# Nanobody variants against a Devosia toxin

The target was a toxin from Devosia, possibly a single domain of the full protein.

Target sequence: MPPPRISPAAQQDIDEIYLYGVLTYGPKQADSYTNSLRGAVLLIAEHPFMGRERDEVRPPIRLWHHEAHHLFYDLIDGTVVVQRVLHHSADWTELF

Starting nanobody, numbered sequentially rather than by an antibody scheme: QVQLVESGGGLVQAGGSLRLSCAASGSISNVHFTGWYRQAPGKQRELVAAIFSDGGTEYADSVKGRFTLSRDNAKNTVYLQMNSLKPEDTAVYYCNVVGYRSYWGQGTQVTVSS

Computed backbone of the complex, before any changes:
């Protein structure tokens, strides 16, 4: 099983989530949450089909809900690629 | 520790039916996904059918209209009803349950003779 990849946009999303967490809740809680996001990425890589496929966009993307955020990913040549990590309330269809 | 036990496999003539069962030995918290995979000799394991926590289902194109998932929560069991079986359905079928932890069964052989 190839390791998952994080797109540049998704990495920026994660960095912004971390900064928000530090400024709002402090670095300890921001670290804990970011670690849980990394855990979710690893679980997705192990079970790529567990996220529901969403065909509101083309090509379709898979969505996994983790706490306050949705992880958006696809499967490219057997590799999970996390494309975005957005707050679950975000209107995401215009971003793809 | 929760265990998954697949059953219901066997030898069947083409056009026949089988019902696979995946029984959990206890309750599994926060189940997000229950899936049936299959692996034929020399091929990669493929998703056959899945049921999600919201009750939604997905099926591989090769089995749509022939296979049906159902869930019996009282028995902690997921069923795969396989109708109109074809020789190309021959494989070992594996159950996977993903919650806070991931669980796999040992697999059950399905052999469809022509």
């Amino acid at each position: 099983m190839p390791p998952p990849r994080i797109s540049p946009a998704a990495q920026q999303d994660i960095d912004e989530i971390y900064l928000y967490g530090v400024l709002t809740y402090g670095p300890k809680q921001a670290d804990s949450y970011t670690n849980s996001l990394r855990g979710a990425v690893l679980l997705i890589a192990e079970h790529p089909f567990m996220g529901r496929e969403r065909d509101e966009v083309r090509p379709p993307i898979r969505l996994w809900h983790h706490e306050a955020h949705h992880l958006f990913y696809d499967l490219i040549d057997g590799t999970v690629v996390v494309q975005r990590v957005l707050h679950h309330s975000a209107d995401w269809t215009e971003l793809f | 520790q929760v265990q998954l036990v697949e059953s219901g496999g066997g030898l069947v003539q083409a056009g026949g039916s089988l019902r696979l069962s995946c029984a959990a030995s206890g309750s599994i918290s926060n189940v997000h996904f229950t899936g049936w995979y299959r692996q034929a000799p020399g091929k990669q394991r493929e998703l056959v059918a899945a049921i999600f926590s919201d009750g939604g289902t997905e099926y591989a194109d090769s089995v749509k209209g022939r296979f049906t998932l159902s869930r019996d929560n009282a028995k902690n069991t997921v069923y795969l009803q396989m109708n109109s079986l074809k020789p190309e359905d021959t494989a070992v079928y594996y159950c996977n349950v993903v919650g806070y932890r991931s669980y796999w069964g040992q697999g059950t052989q399905v052999t469809v003779s022509s």

All structures and binding effects described here were predicted by computation, not measured in a laboratory.

## 1. G56Y

G56Y brought a predicted decline in affinity from the starting design, which served as the reference. The binder's Gly56, in CDR2, had only grazed target Arg52, and with tyrosine there the complex could not be modelled reliably. The ring may have been hard to accommodate in this background, but no contacts were available to show it. The mutation was dropped.

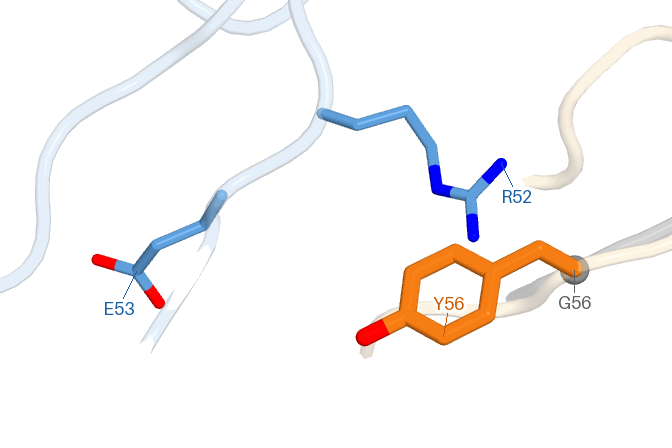
G56Y beside target Arg52 and Glu53, with the old side chain in gray, the new one in orange and target residues in blue. Each close-up shows one of several predicted models, with close polar atoms joined by dashes; the discussion ignores those that don't recur across predictions.

## 2. G56H

In terms of predicted binding, the G56H variant was impaired. Histidine put a smaller, more polar ring at the same site near target Arg52, but again no dependable pose emerged, leaving the cause unclear. The starting design remained the reference.

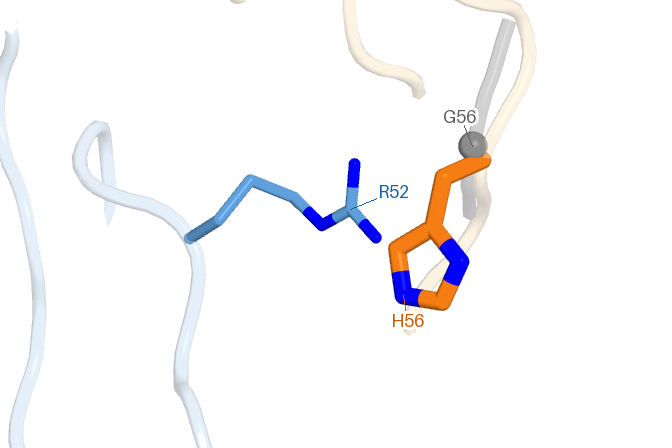
G56H beside target Arg52.

## 3. H32Q

On this prediction, H32Q would make binding much stronger. The binder's His32, in CDR1, had rested against target Trp64. Glutamine kept that contact, extended to target His65 and hydrogen-bonded to its backbone. A flexible side chain ending in an amide could plausibly reach a backbone group that the rigid ring could not.

Elsewhere, binder Val98 gained contact with target Met50 and Trp64, and binder Asp54 settled against target Arg52. Binder Phe52 lost target Met50, and binder Glu58 lost its hydrogen bond to the backbone of target Glu53. This variant became the reference.

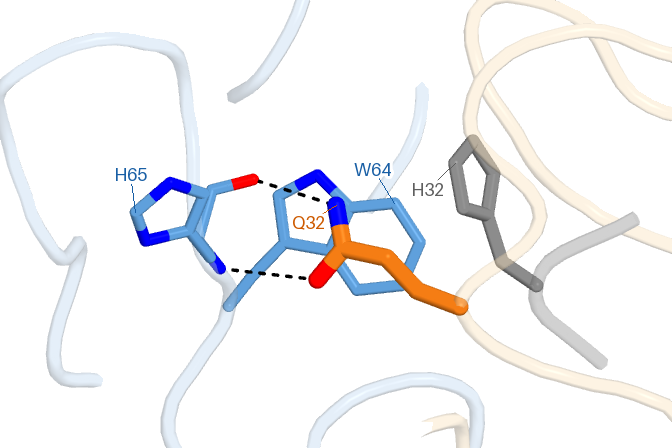
H32Q with target Trp64 and His65.

## 4. N96S + S102K

The model indicated that N96S + S102K greatly weakened the interface. Both CDR3 positions faced target His47: Asn96 had brushed it, while Ser102 had lain against it and formed a hydrogen bond. The variant had no reliable pose. Replacing a short hydroxyl side chain with a long, charged lysine may have disrupted that bond, but the mutations could not be judged separately. Neither was kept.

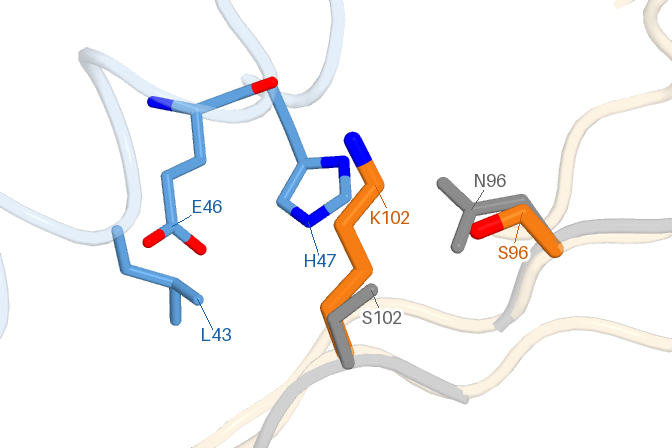
N96S + S102K laid onto the earlier design's pose, with target Leu43, Glu46 and His47.

## 5. F33V

After F33V, predicted affinity was far lower. The binder's Phe33, in CDR1, had pressed against target Met50, a favorable pairing of an aromatic ring with a sulfur-containing side chain. With valine, the binder could not be placed with confidence. Valine was also hydrophobic but probably lacked the reach and flat face of the ring, and Phe33 was retained.

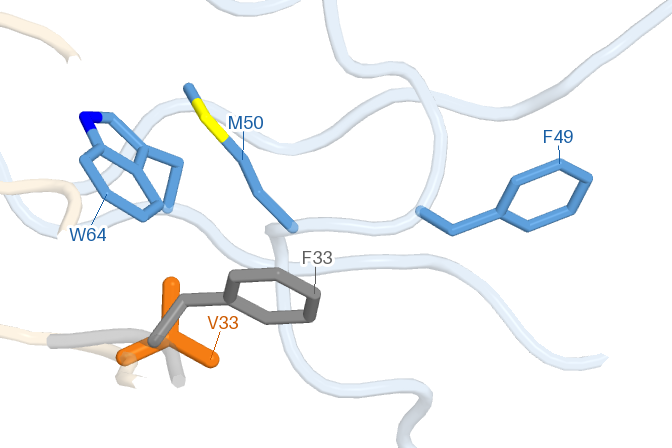
F33V with target Phe49, Met50 and Trp64.

## 6. S102Y

Predicted binding with S102Y worsened sharply. In the binder's CDR3, tyrosine still contacted target His47, reached Leu43 and hydrogen-bonded to Glu46, but it lost the serine's hydrogen bond to His47. Binder Asn96 formed a bond to that histidine instead. The added contacts did not explain the decline, though it suggested that a small hydroxyl side chain suited this site better than a bulky one. The reference did not change.

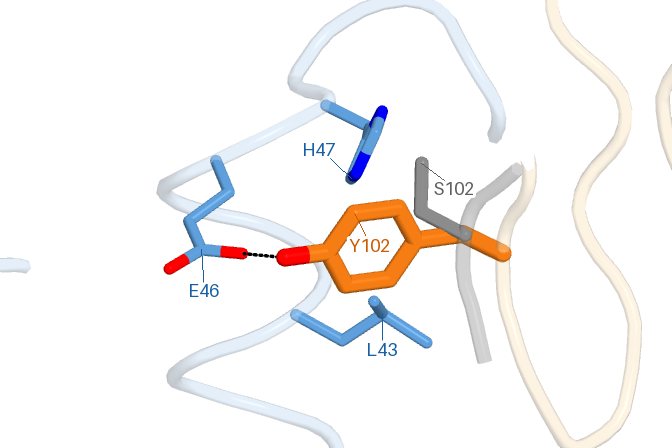
S102Y with target Leu43, Glu46 and His47.

## 7. F52Y

F52Y gave a predicted improvement in affinity over the reference. The binder's Phe52, in CDR2, had lain along target Gly51 and Arg52. Tyrosine preserved those contacts, added target Met50, and hydrogen-bonded to the target's Phe49 backbone and to Arg62. The likely advantage was that its hydroxyl found polar partners while the ring continued to cover the same surface. The new reference carried H32Q + F52Y.

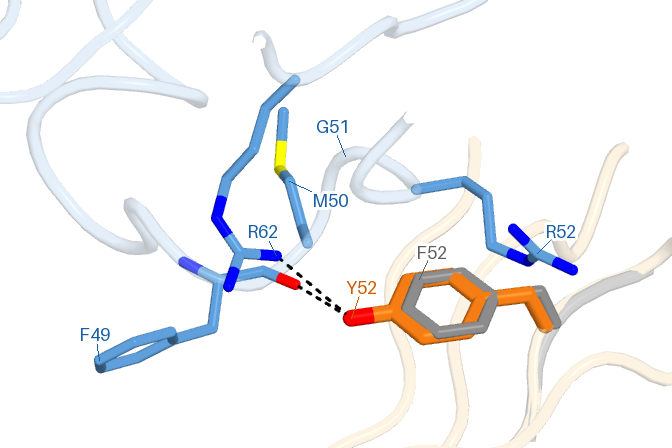
F52Y with target Phe49, Met50, Gly51, Arg52 and Arg62.

## 8. Q32L + D54S

As for binding, the Q32L + D54S variant was predicted to be severely impaired. Leucine had no amide to maintain Gln32's hydrogen bond to the target's His65 backbone. In CDR2, serine had no charge to maintain Asp54's salt bridge with target Arg52. No trustworthy pose was obtained, and either loss, or both, could have been responsible. The pair was discarded.

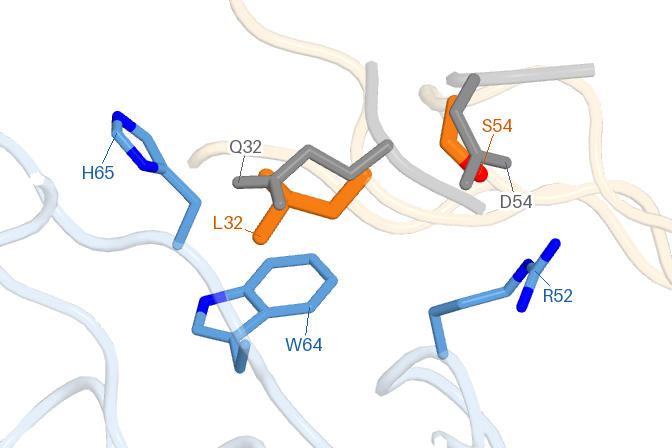
Q32L + D54S laid onto the earlier design's pose, with target Arg52, Trp64 and His65.

## 9. G56H + V98I

By prediction, G56H + V98I would make binding stronger. In CDR2, His56 leaned against target Arg52, which glycine had hardly reached. In CDR3, Ile98 touched the same target residues as valine: Leu43, His47, Met50 and Trp64. Its extra carbon may have filled this largely hydrophobic patch more completely. Binder Tyr52 lost its contact with target Met50.

G56H alone had been unfavorable in the starting design, so its effect may have depended on the accompanying mutations, or V98I may have outweighed a cost. Neither could be given the credit alone. Both joined H32Q + F52Y in the reference.

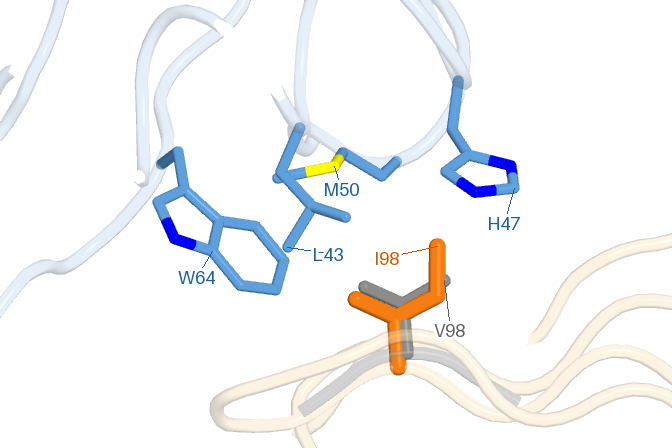
V98I with target Leu43, His47, Met50 and Trp64.

## 10. Y100W

According to the model, Y100W left the interface about as strong as before. The binder's Tyr100, in CDR3, had made only glancing contact with target Leu43 and Glu67. Tryptophan lay more fully against Glu67, but a large ring beside a charged loop residue apparently offered little. Tyr100 was kept.

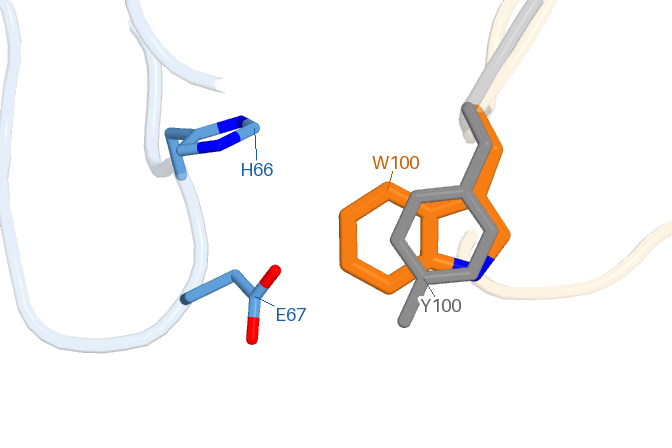
Y100W with target His66 and Glu67.

## 11. I98L + G99F

After I98L + G99F, the computed affinity was much lower. In the binder's CDR3, Leu98 held on to target His47 and Met50 but lost Leu43 and Trp64. Phe99, despite its size, only skimmed target Leu43 and Trp64, as glycine had. Leucine's different branching may have fitted the patch poorly, or removing glycine may have strained the loop. Both mutations were dropped.

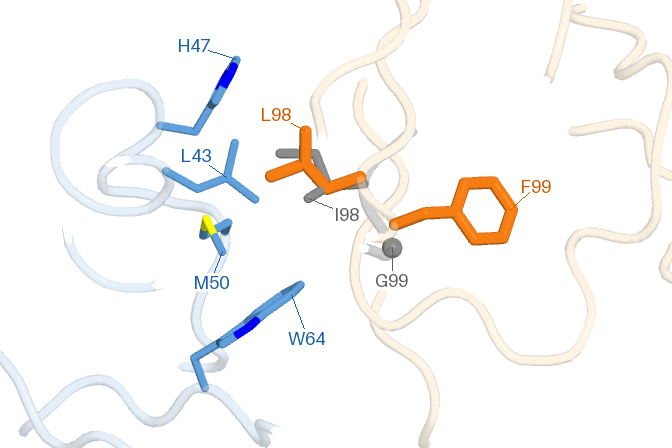
I98L + G99F with target Leu43, His47, Met50 and Trp64.

## 12. N96I

Predicted binding with N96I held roughly steady. Isoleucine made firmer contact with target His47 than the binder's asparagine had. Elsewhere, binder Tyr52 and Asp54 gained packing against target Met50 and Arg52, respectively, and binder Tyr100 hydrogen-bonded to target Glu67. These additions brought no clear benefit, suggesting that this CDR3 position tolerated a hydrophobic side chain without needing one. The reference kept Asn96.

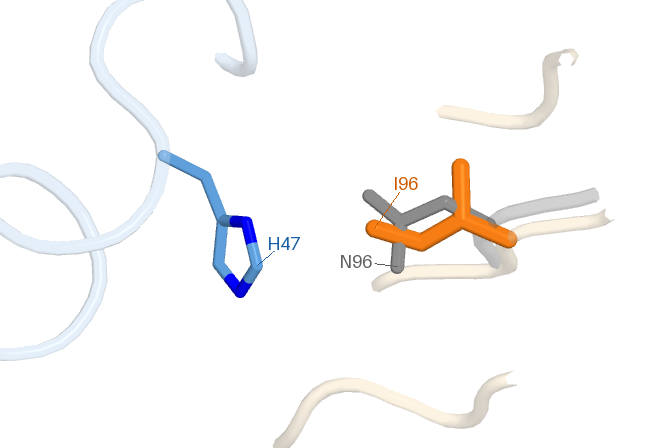
N96I with target His47.

## 13. Q32Y

Q32Y caused a steep predicted decline in affinity from the reference. Tyrosine still touched target Trp64 but lost both the packing against His65 and the hydrogen bond to its backbone. Binder Ile98 also lost target Leu43 and Trp64, so the ring may have shifted the neighboring CDR3.

New contacts from binder Tyr37, Tyr52 and Glu58 to target Phe49, Met50 and the Glu53 backbone, respectively, did not compensate. Gln32 stayed.

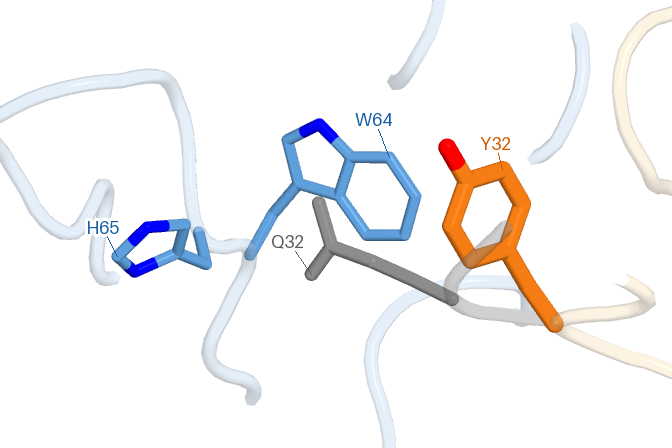
Q32Y with target Trp64 and His65.

## 14. Q32H

With respect to predicted binding, the Q32H variant was heavily impaired. Restoring the binder's original histidine kept target Trp64 but gave up His65 and its backbone hydrogen bond. Binder Ile98 again lost target Leu43 and Trp64, while binder Tyr52 regained Met50. The parallel with Q32Y supported the inference that glutamine both secured the target's backbone and let position 98 sit well. The reference was unchanged.

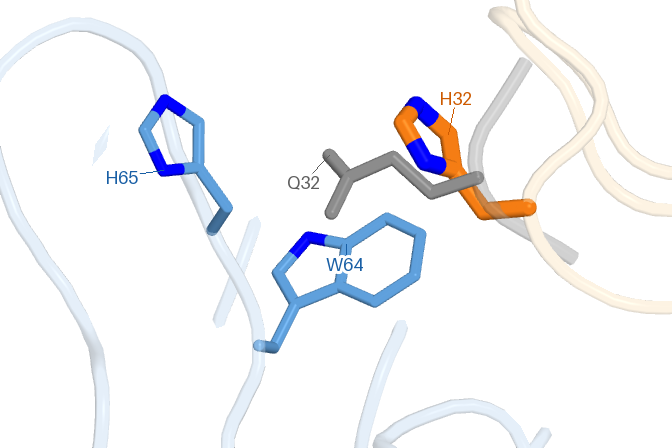
Q32H with target Trp64 and His65.

## 15. F33I + Y100L

On this prediction, F33I + Y100L would make binding far weaker. The binder's Phe33 had covered target Phe49 and Met50, whereas Tyr100 had only a marginal hold on target Leu43 and Glu67. The variant yielded no credible pose. Given the result with F33V, losing the ring at position 33 was the likelier cause, although Y100L was not tested alone. Neither was carried forward.

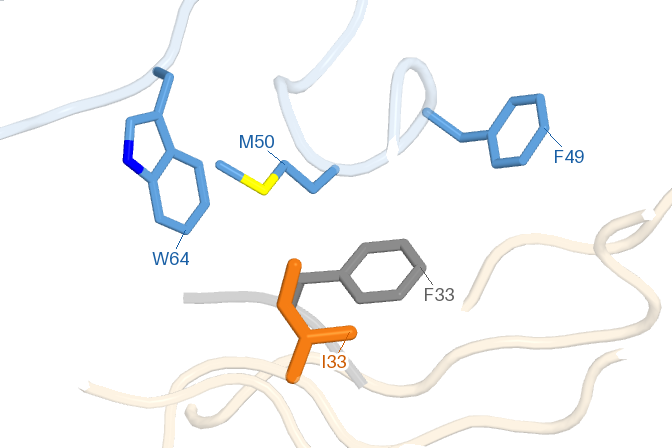
F33I with target Phe49, Met50 and Trp64.

## 16. Q32R + Y52H

The model showed Q32R + Y52H weakening the interface substantially. Binder Arg32 reproduced glutamine's contacts with target Trp64 and His65, including the backbone hydrogen bond. Binder His52 touched target Met50 and Arg52 and bonded to the Met50 backbone, but lost Gly51 and the tyrosine's hydrogen bonds to the Phe49 backbone and Arg62. Binder Ile98 lost target Leu43.

The contacts pointed more toward position 52, though arginine's size and charge could also have contributed. Both mutations were rejected.

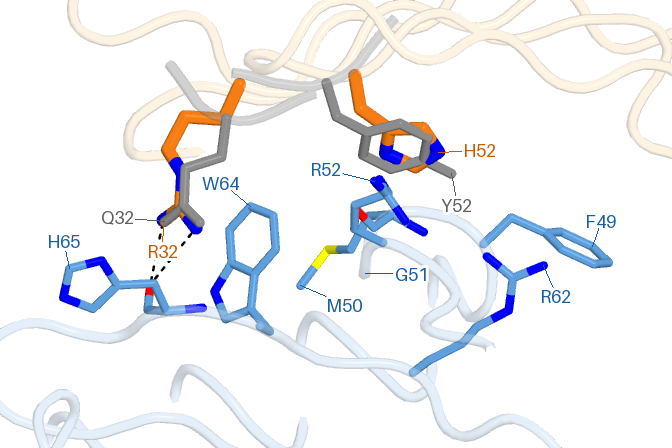
Q32R + Y52H with target Phe49, Met50, Gly51, Arg52, Arg62, Trp64 and His65.

## 17. Y52N

After Y52N, the expected affinity was far lower. The binder's asparagine retained only target Arg52, losing Gly51 and the hydrogen bonds to the Phe49 backbone and Arg62. Binder Phe33 gained contact with target Trp64, which did not offset this. A polar group apparently needed the length and surface of the tyrosine ring to be useful here. Tyr52 remained.

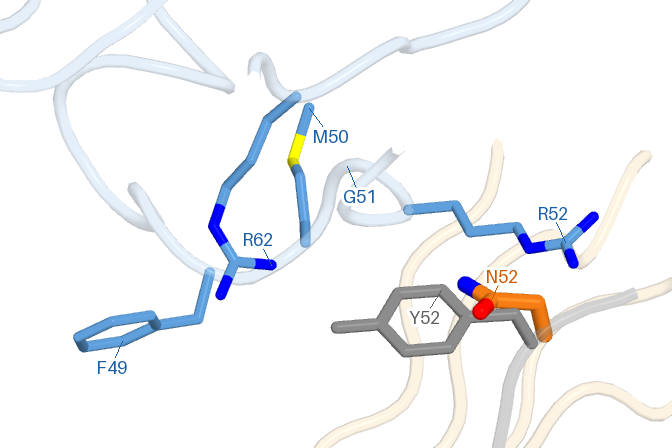
Y52N with target Phe49, Met50, Gly51, Arg52 and Arg62.

## 18. F33L + I98M

Modelled binding with F33L + I98M worsened markedly. Binder Leu33 kept target Met50 but lost Phe49, and binder Met98 kept target Leu43, His47 and Met50 but lost Trp64. Binder Ser102 also lost its packing and hydrogen bond with target His47, while binder Asp54 gained packing against target Arg52. Both replacements were hydrophobic, so shape probably mattered, but their effects could not be separated. Neither was adopted.

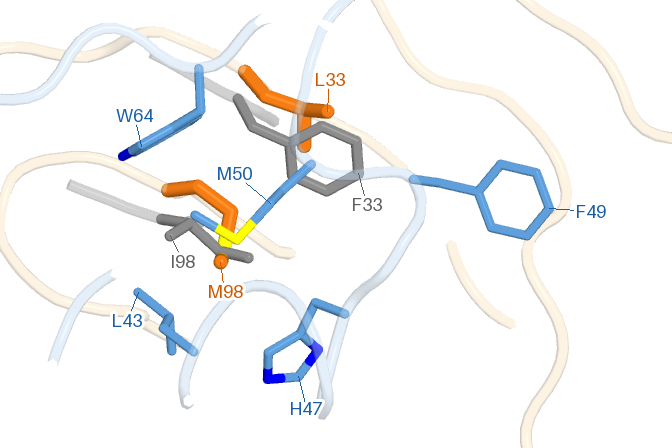
F33L + I98M with target Leu43, His47, Phe49, Met50 and Trp64.

## Final design

The best design was variant 9, carrying H32Q + F52Y + G56H + V98I. It had a confidently modelled interface and was predicted to bind far better than the starting nanobody.

Final sequence: QVQLVESGGGLVQAGGSLRLSCAASGSISNVQFTGWYRQAPGKQRELVAAIYSDGHTEYADSVKGRFTLSRDNAKNTVYLQMNSLKPEDTAVYYCNVIGYRSYWGQGTQVTVSS

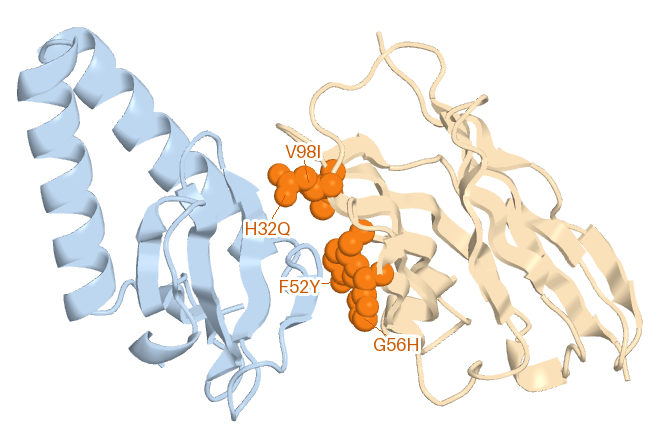
The whole final complex, with the target in pale blue, the binder in pale orange and side chains differing from the start as orange spheres.

## What the target wanted from a binder

The predictions favored close hydrophobic fit bordered by well-placed polar groups. Binder Phe33 supplied an aromatic ring for target Phe49 and Met50. A β-branched residue at binder position 98, isoleucine in the final design, spanned target Leu43, His47, Met50 and Trp64. Framework residues Leu47 and Trp104 supported these by contacting target Phe49 and His47, respectively.

The favored polar residues were binder Gln32 for the target's His65 backbone, Tyr52 for its Phe49 backbone and Arg62, and the small Ser102 for its His47. Binder Asp54 and Glu58 formed salt bridges with target Arg52 and Arg62, though neither was tested alone. Binder His56 was accepted only alongside other mutations, and N96I and Y100W made little difference.

The predictions argued against rings at binder position 32, aliphatic residues at 33, shorter side chains at 52 and bulky ones at 102. Leucine and methionine at 98 also fared poorly, though only in paired mutations. Extra contacts did not make up for losing the favored ones.